The target is a bacterial EfeO-type cupredoxin-like domain-containing protein.

Target sequence: MKSDDLDTQGAQRRALLGRVAVAAAGMIVFGAPWRAGAAQTNAVHIDNFTFSPATLTVKAGETVTWTNRDDEPHTVTSAATPRVFASGALDTDGTYAFTFDKPGTYPYFCAIHPHMTGVIVVK

Starting minibinder sequence: DYLKSKVEMFAKLPKLFKSYDEFADFIVKSPRQLKDFILAYDYTKKNGMKEYPEFKEIYDIIMKKLQ

All structures and outcomes here are computed predictions, not laboratory measurements.

## Variant 1: Q33F

The modeled complex suggests that Q33F greatly loosens binding compared with the starting design, our first parent sequence. In binder helix 3, Gln33 rests against the target's Pro73 and hydrogen-bonds to both its Asp71 backbone and Asp91. A phenylalanine ring cannot make those bonds, which may be why the variant has no reliable placement on the target.

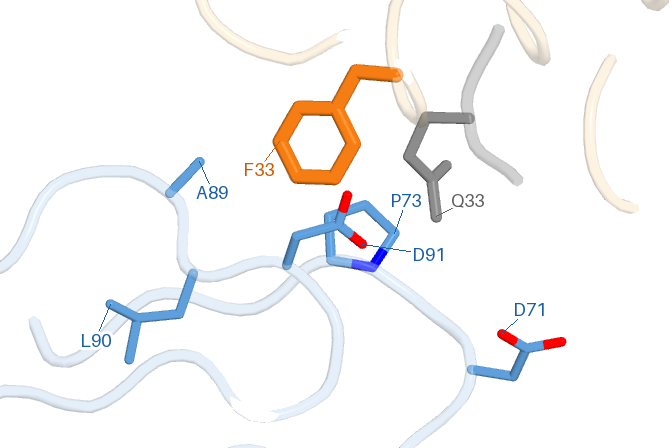
Q33F, with the old side chain in gray, the new one in orange, and target residues including Asp71, Pro73 and Asp91 in blue. Each close-up shows one of several predicted models, with close polar atoms joined by dashes; the discussion ignores those that don't recur across predictions.

## Variant 2: D60N

D60N is predicted to make a worse binder than the parent sequence. The edit removes a negative charge from binder helix 4, but neither Asp60 nor Asn60 steadily touches the target, so the contacts don't explain the drop.

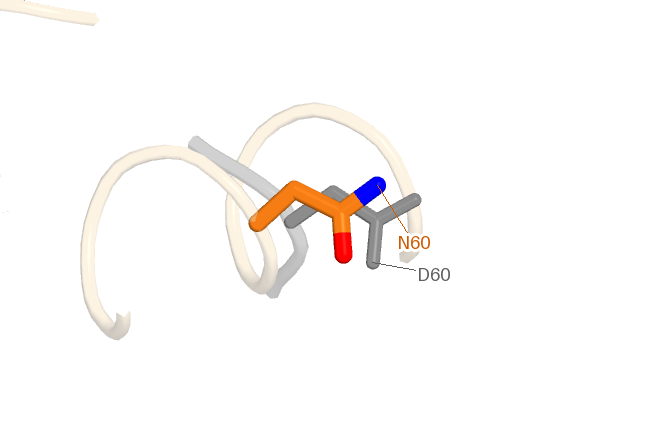
D60N, with no target residue close enough to draw.

## Variant 3: K15L/D36R

It seems that K15L/D36R is favorable to predicted binding. In binder helix 3, Asp36 has no lasting target contact, whereas Arg36 lies against the target's Asp71, hydrogen-bonds to its backbone, and forms salt bridges with Asp71 and Glu72. The binder also shifts. Its position 15, in helix 1, stays off the interface.

A positive charge beside an acidic loop is a plausible reason for the gain, though the edits aren't tested separately. Both join the parent sequence.

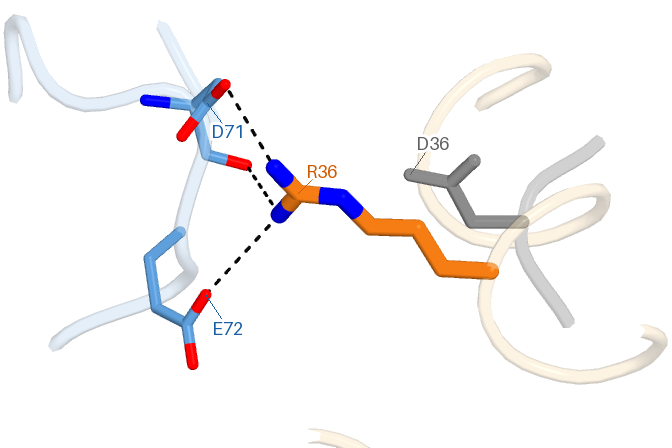
D36R beside the target's Asp71 and Glu72.

## Variant 4: A11K

When A11K is introduced into the new parent sequence, predicted binding declines. A long, charged lysine replaces a small alanine in binder helix 1. Neither holds a contact with the target, leaving the cause unclear.

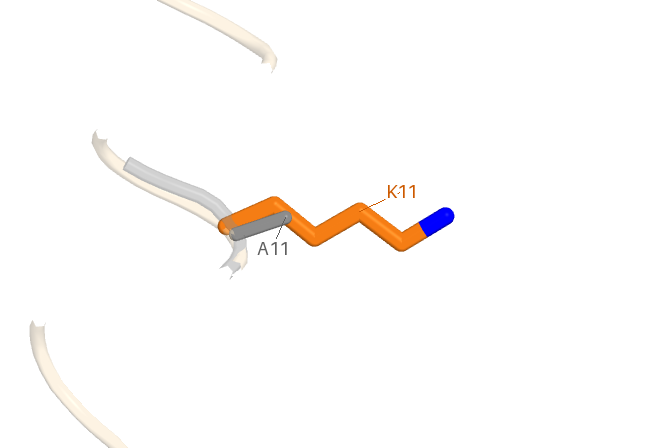
A11K, with no target residue within drawing distance.

## Variant 5: F17W/S30H

Modeling suggests that F17W/S30H sharply weakens binding. Both positions lie in binder loops: Phe17 leans on the target's Ala89, and Ser30 hydrogen-bonds to the target's Asp91. With the replacements, no convincing bound arrangement emerges. Both are bulkier and may crowd the interface, but either could be responsible.

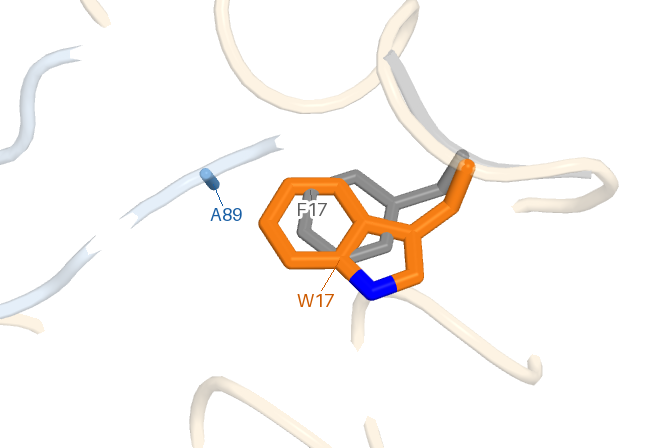
F17W near the target's Ala89, with the variant laid onto the parent's pose.

## Variant 6: F17Y/R36Q

F17Y/R36Q is expected to give a far worse binder, and its position on the target is uncertain. The binder's Tyr17 adds a hydroxyl to the ring that meets the target's Ala89, while its Gln36 lacks the charge for salt bridges to the target's Asp71 and Glu72. Added polarity, lost charge or both could be the cause.

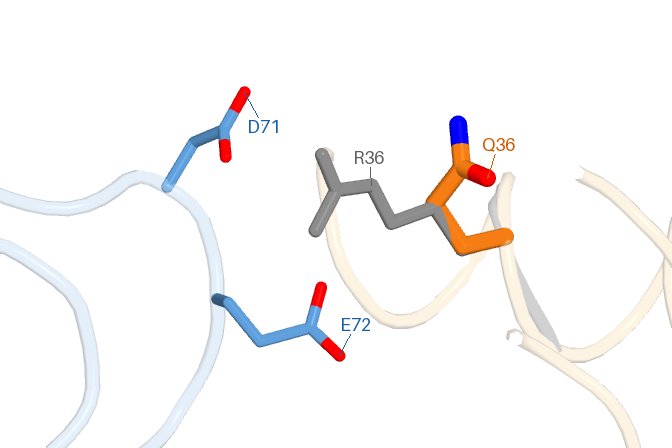
R36Q near the target's Asp71 and Glu72, overlaid on the parent's pose.

## Variant 7: Q33A/Q67R

Q33A/Q67R appears strongly unfavorable to modeled binding, leaving no dependable pose. Alanine can neither span nor hydrogen-bond to the target's Asp71 and Asp91 as the binder's Gln33 does. Gln67, at the binder's tail, has no steady target contact to lose. That makes position 33 the likelier culprit, without clearing Q67R.

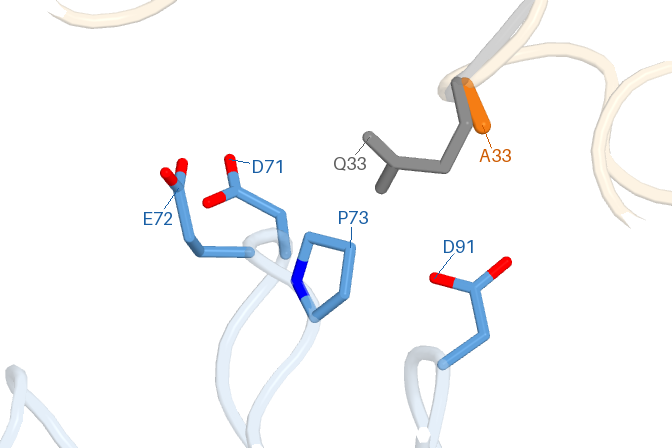
Q33A among the target's Asp71, Glu72, Pro73 and Asp91, overlaid on the parent's pose.

## Variant 8: F26L

When F26L enters the parent sequence, predicted binding falls steeply. Phe26, in binder helix 2, sits against the target's Ala89 and Asp91, and the leucine variant cannot be placed with confidence. Leucine is still hydrophobic, so the size and flat shape of the ring probably matter here.

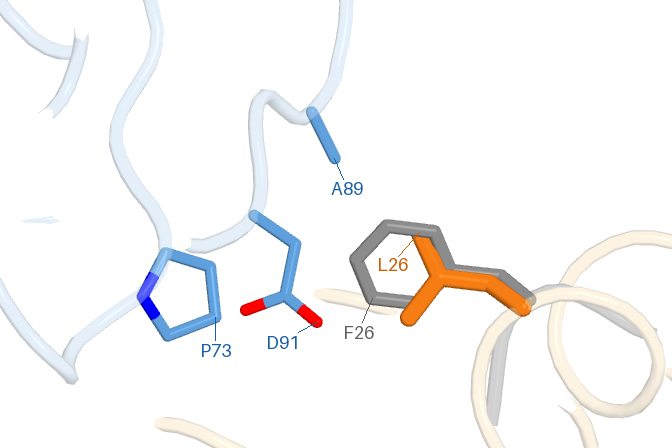
F26L with the target's Pro73, Ala89 and Asp91, overlaid on the parent's pose.

## Variant 9: L16S/R32Y

The prediction is that L16S/R32Y greatly loosens binding, with no well-defined complex. Leu16, in binder helix 1, nestles against the target's Thr75, Ala89 and Ile112. Arg32, in binder helix 3, touches the target's Asp71 and hydrogen-bonds to its Thr92. Serine gives up hydrophobic surface and tyrosine gives up positive charge near an acidic residue, and either loss could hurt.

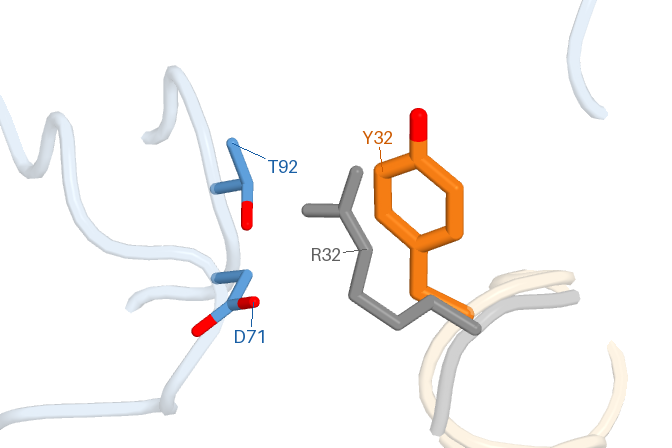
R32Y beside the target's Asp71 and Thr92, overlaid on the parent's pose.

## Variant 10: L16Y/F26W

L16Y/F26W makes a much poorer binder in the prediction, and no trustworthy pose results. Larger aromatics replace the binder's Leu16, which meets the target's Thr75, Ala89 and Ile112, and the binder's Phe26, which meets the target's Ala89 and Asp91. One or both sites may lack room for the extra bulk.

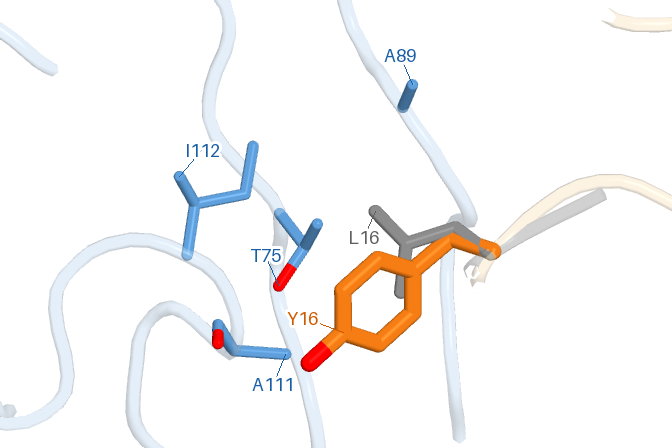
L16Y near the target's Thr75, Ala89, Ala111 and Ile112, overlaid on the parent's pose.

## Variant 11: M9K/L66H

It seems that M9K/L66H is highly unfavorable to predicted binding, and the new contacts can't be read reliably. Met9, in binder helix 1, lies across the target's Glu72, Pro73 and Ile112, a partly nonpolar patch that may suit lysine poorly. Leu66, in binder helix 4, is off the interface, but its replacement could contribute too.

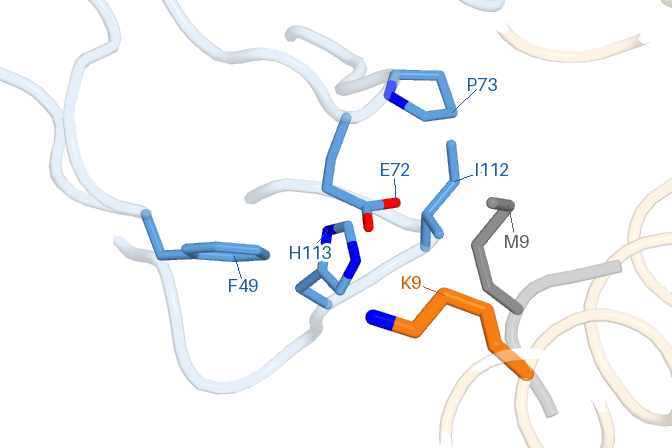
M9K with target residues including Glu72, Pro73 and Ile112.

## Variant 12: M9F

With M9F in the parent sequence, computed binding drops sharply and the binder finds no clear seat on the target. Phenylalanine keeps binder position 9 hydrophobic, so that property alone isn't enough. Methionine's flexible chain probably fits against the target's Glu72, Pro73 and Ile112 in a way a rigid ring cannot.

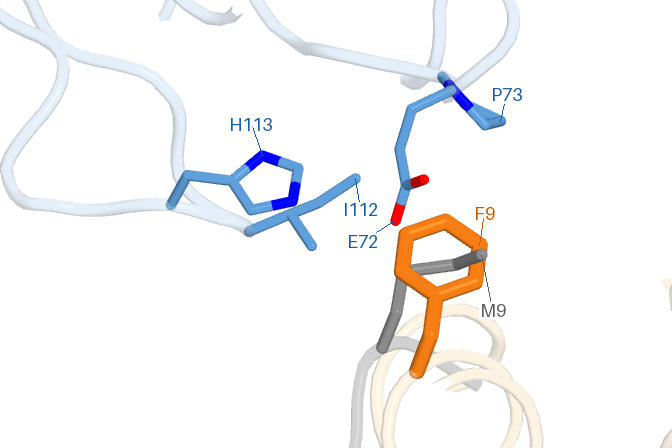
M9F among the target's Glu72, Pro73, Ile112 and His113.

## Variant 13: K6L/R36N

The modeled complex suggests that K6L/R36N loosens binding by a wide margin. Lys6, in binder helix 1, forms a salt bridge with the target's Glu72, which leucine only grazes. The binder's Asn36 keeps none of arginine's contacts with the target's Asp71 and Glu72, and the pose moves. Withdrawing positive charge from this acidic loop is the likely cost, though each edit's share is unknown.

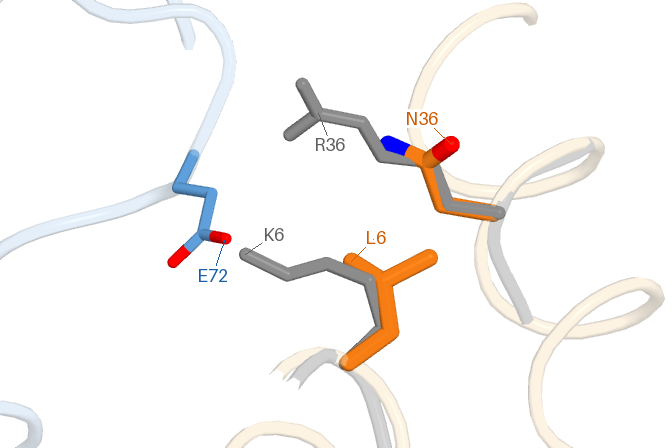
K6L/R36N near the target's Glu72, with the parent laid onto the new pose.

## Variant 14: Y2F/K50E

Y2F/K50E is predicted to make a better binder, and both edits are carried forward. Y2F removes a hydroxyl in binder helix 1, and K50E reverses a charge in a binder loop. Neither position steadily contacts the target before or after. The binder repositions, and its Arg36 stops resting against the target's Asp71, but nothing in the contacts accounts for the gain.

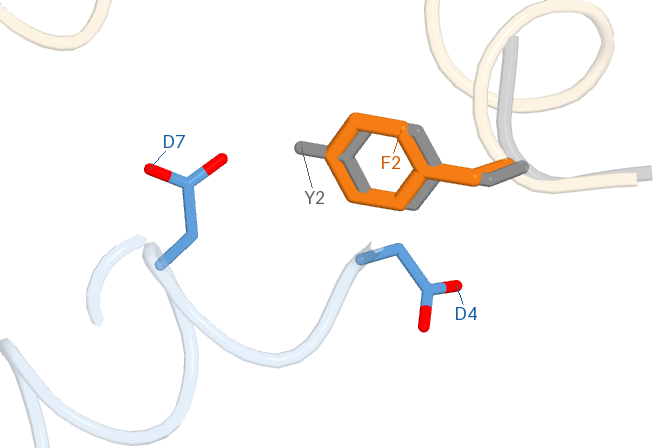
Y2F with the target's Asp4 and Asp7, with the parent laid onto the new pose.

## Variant 15: P14V

P14V appears favorable to modeled binding and becomes part of the parent sequence. Binder position 14, in helix 1, has no consistent target contact with either residue, although the pose shifts. Proline constrains the backbone and cannot donate a helical hydrogen bond, so replacing it may let the neighboring Leu13 and Leu16 settle better. The contacts themselves offer no explanation.

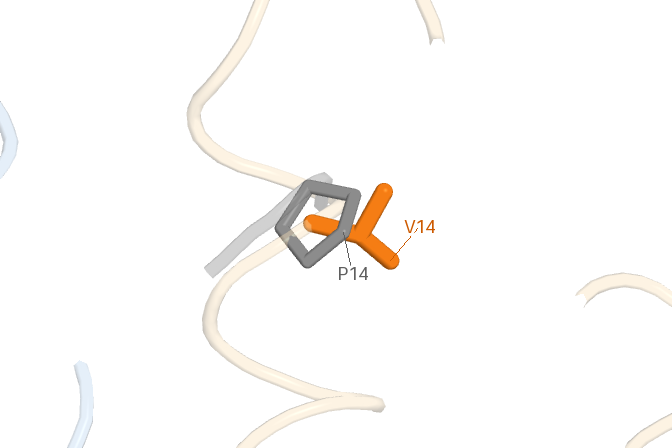
P14V, with no target residue near enough to show.

## Variant 16: L16G

When L16G is introduced, predicted binding declines steeply and the bound arrangement becomes uncertain. In the current parent sequence, the binder's Leu16 presses against the target's Ile112. Glycine has no side chain to cover that hydrophobic surface, and it may also destabilize helix 1.

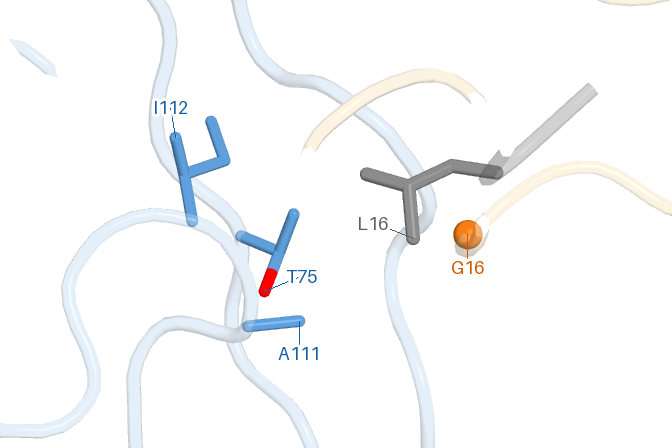
L16G near the target's Thr75, Ala111 and Ile112.

## Variant 17: L13V/Q33H

Modeling suggests that L13V/Q33H greatly weakens binding. Leu13, in binder helix 1, touches the target's Pro73 and Ile112, while the shorter valine reaches only Ile112. The binder's His33 lies against the target's Asp91 and still hydrogen-bonds to it, but loses glutamine's contacts with Pro73 and the Asp71 backbone.

As the binder shifts, its Leu16 picks up the target's Ala89 and its Ser30 loses the bond to the target's Asp91. The reduced hold around the target's Pro73 plausibly matters, and both edits are involved.

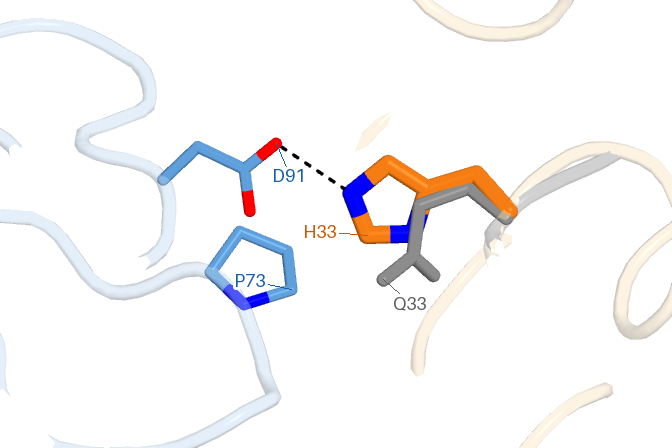
Q33H beside the target's Pro73 and Asp91, with the parent laid onto the new pose.

## Variant 18: R32H/Q33R

R32H/Q33R is expected to yield a far worse binder, with no credible placement. Histidine shortens the binder side chain that rests on the target's Asp71. Arginine at binder position 33 looks like a match for the nearby acids, but may be too long to link the target's Asp71 backbone and Asp91 as glutamine does. The two effects can't be separated.

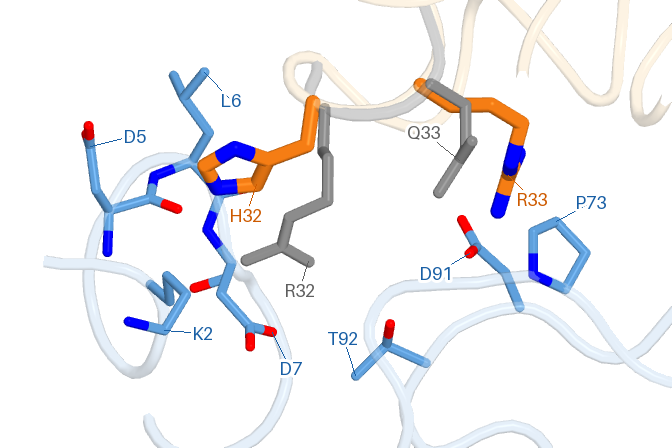
R32H/Q33R with target residues including Pro73, Asp91 and Thr92, overlaid on the parent's pose.

## Variant 19: K6F/Q33Y

It seems that K6F/Q33Y is very unfavorable to predicted binding. The binder's Phe6 offers no steady contact in place of lysine's salt bridge to the target's Glu72. Its Tyr33 touches the target's Pro73 and Asp91 and hydrogen-bonds to the latter, but misses the Asp71 backbone. The binder's Met9 also loses touch with the target's Glu72, and the binder's Ser30 no longer bonds to the target's Asp91. Together, the edits appear to unravel much of the polar network.

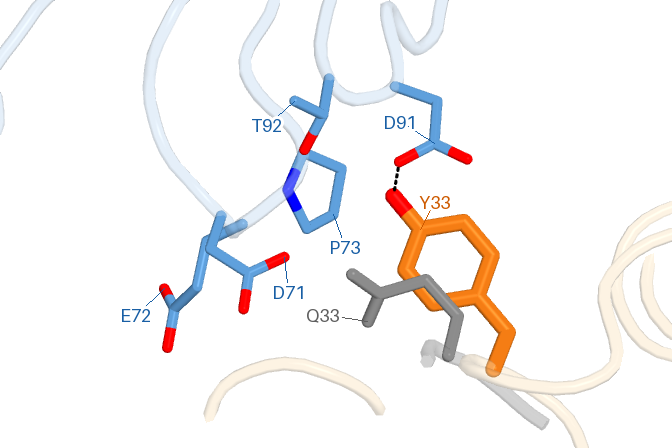
Q33Y among the target's Asp71, Glu72, Pro73, Asp91 and Thr92.

## What this target wants

The best design carries Y2F/P14V/K15L/D36R/K50E. It is predicted to bind far better than the starting design, with a confidently modeled interface.

Final sequence: DFLKSKVEMFAKLVLLFKSYDEFADFIVKSPRQLKRFILAYDYTKKNGMEEYPEFKEIYDIIMKKLQ

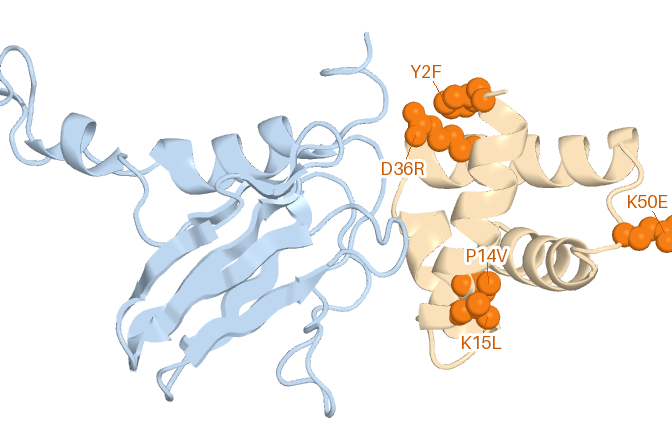
The final complex, with the target in pale blue, the binder in pale orange, and side chains that differ from the start as orange spheres.

None of the retained edits is among the final design's steady contacts, which all come from original residues. The predictions favor preserving that core and editing around it.

For the target's nonpolar loop residues, they favor closely fitted hydrophobic side chains. The binder's Met9 and Leu13 cover the target's Pro73, while the binder's Leu13 and Leu16, joined by Lys12, cover the target's Ile112. The binder's Phe17 and Phe26 meet the target's Ala89, with Phe26 also reaching Pro73 and Asp91.

For the target's acidic residues, they favor positive charges and well-placed hydrogen bonds. The binder supplies Lys6 for the target's Glu72, Arg32 for its Asp71, Ser30 for its Asp91, and Gln33 to link its Asp71 backbone with Asp91. The binder's Arg36 also looks worth keeping, though it is only tested in paired edits and its salt bridges are not a steady feature of the final complex.

The predictions argue against replacing the binder's Gln33, stripping away its Leu16 side chain, or removing positive charge that faces the acidic loop. They also disfavor treating hydrophobic residues as interchangeable, since even M9F and F26L each carry a large predicted cost.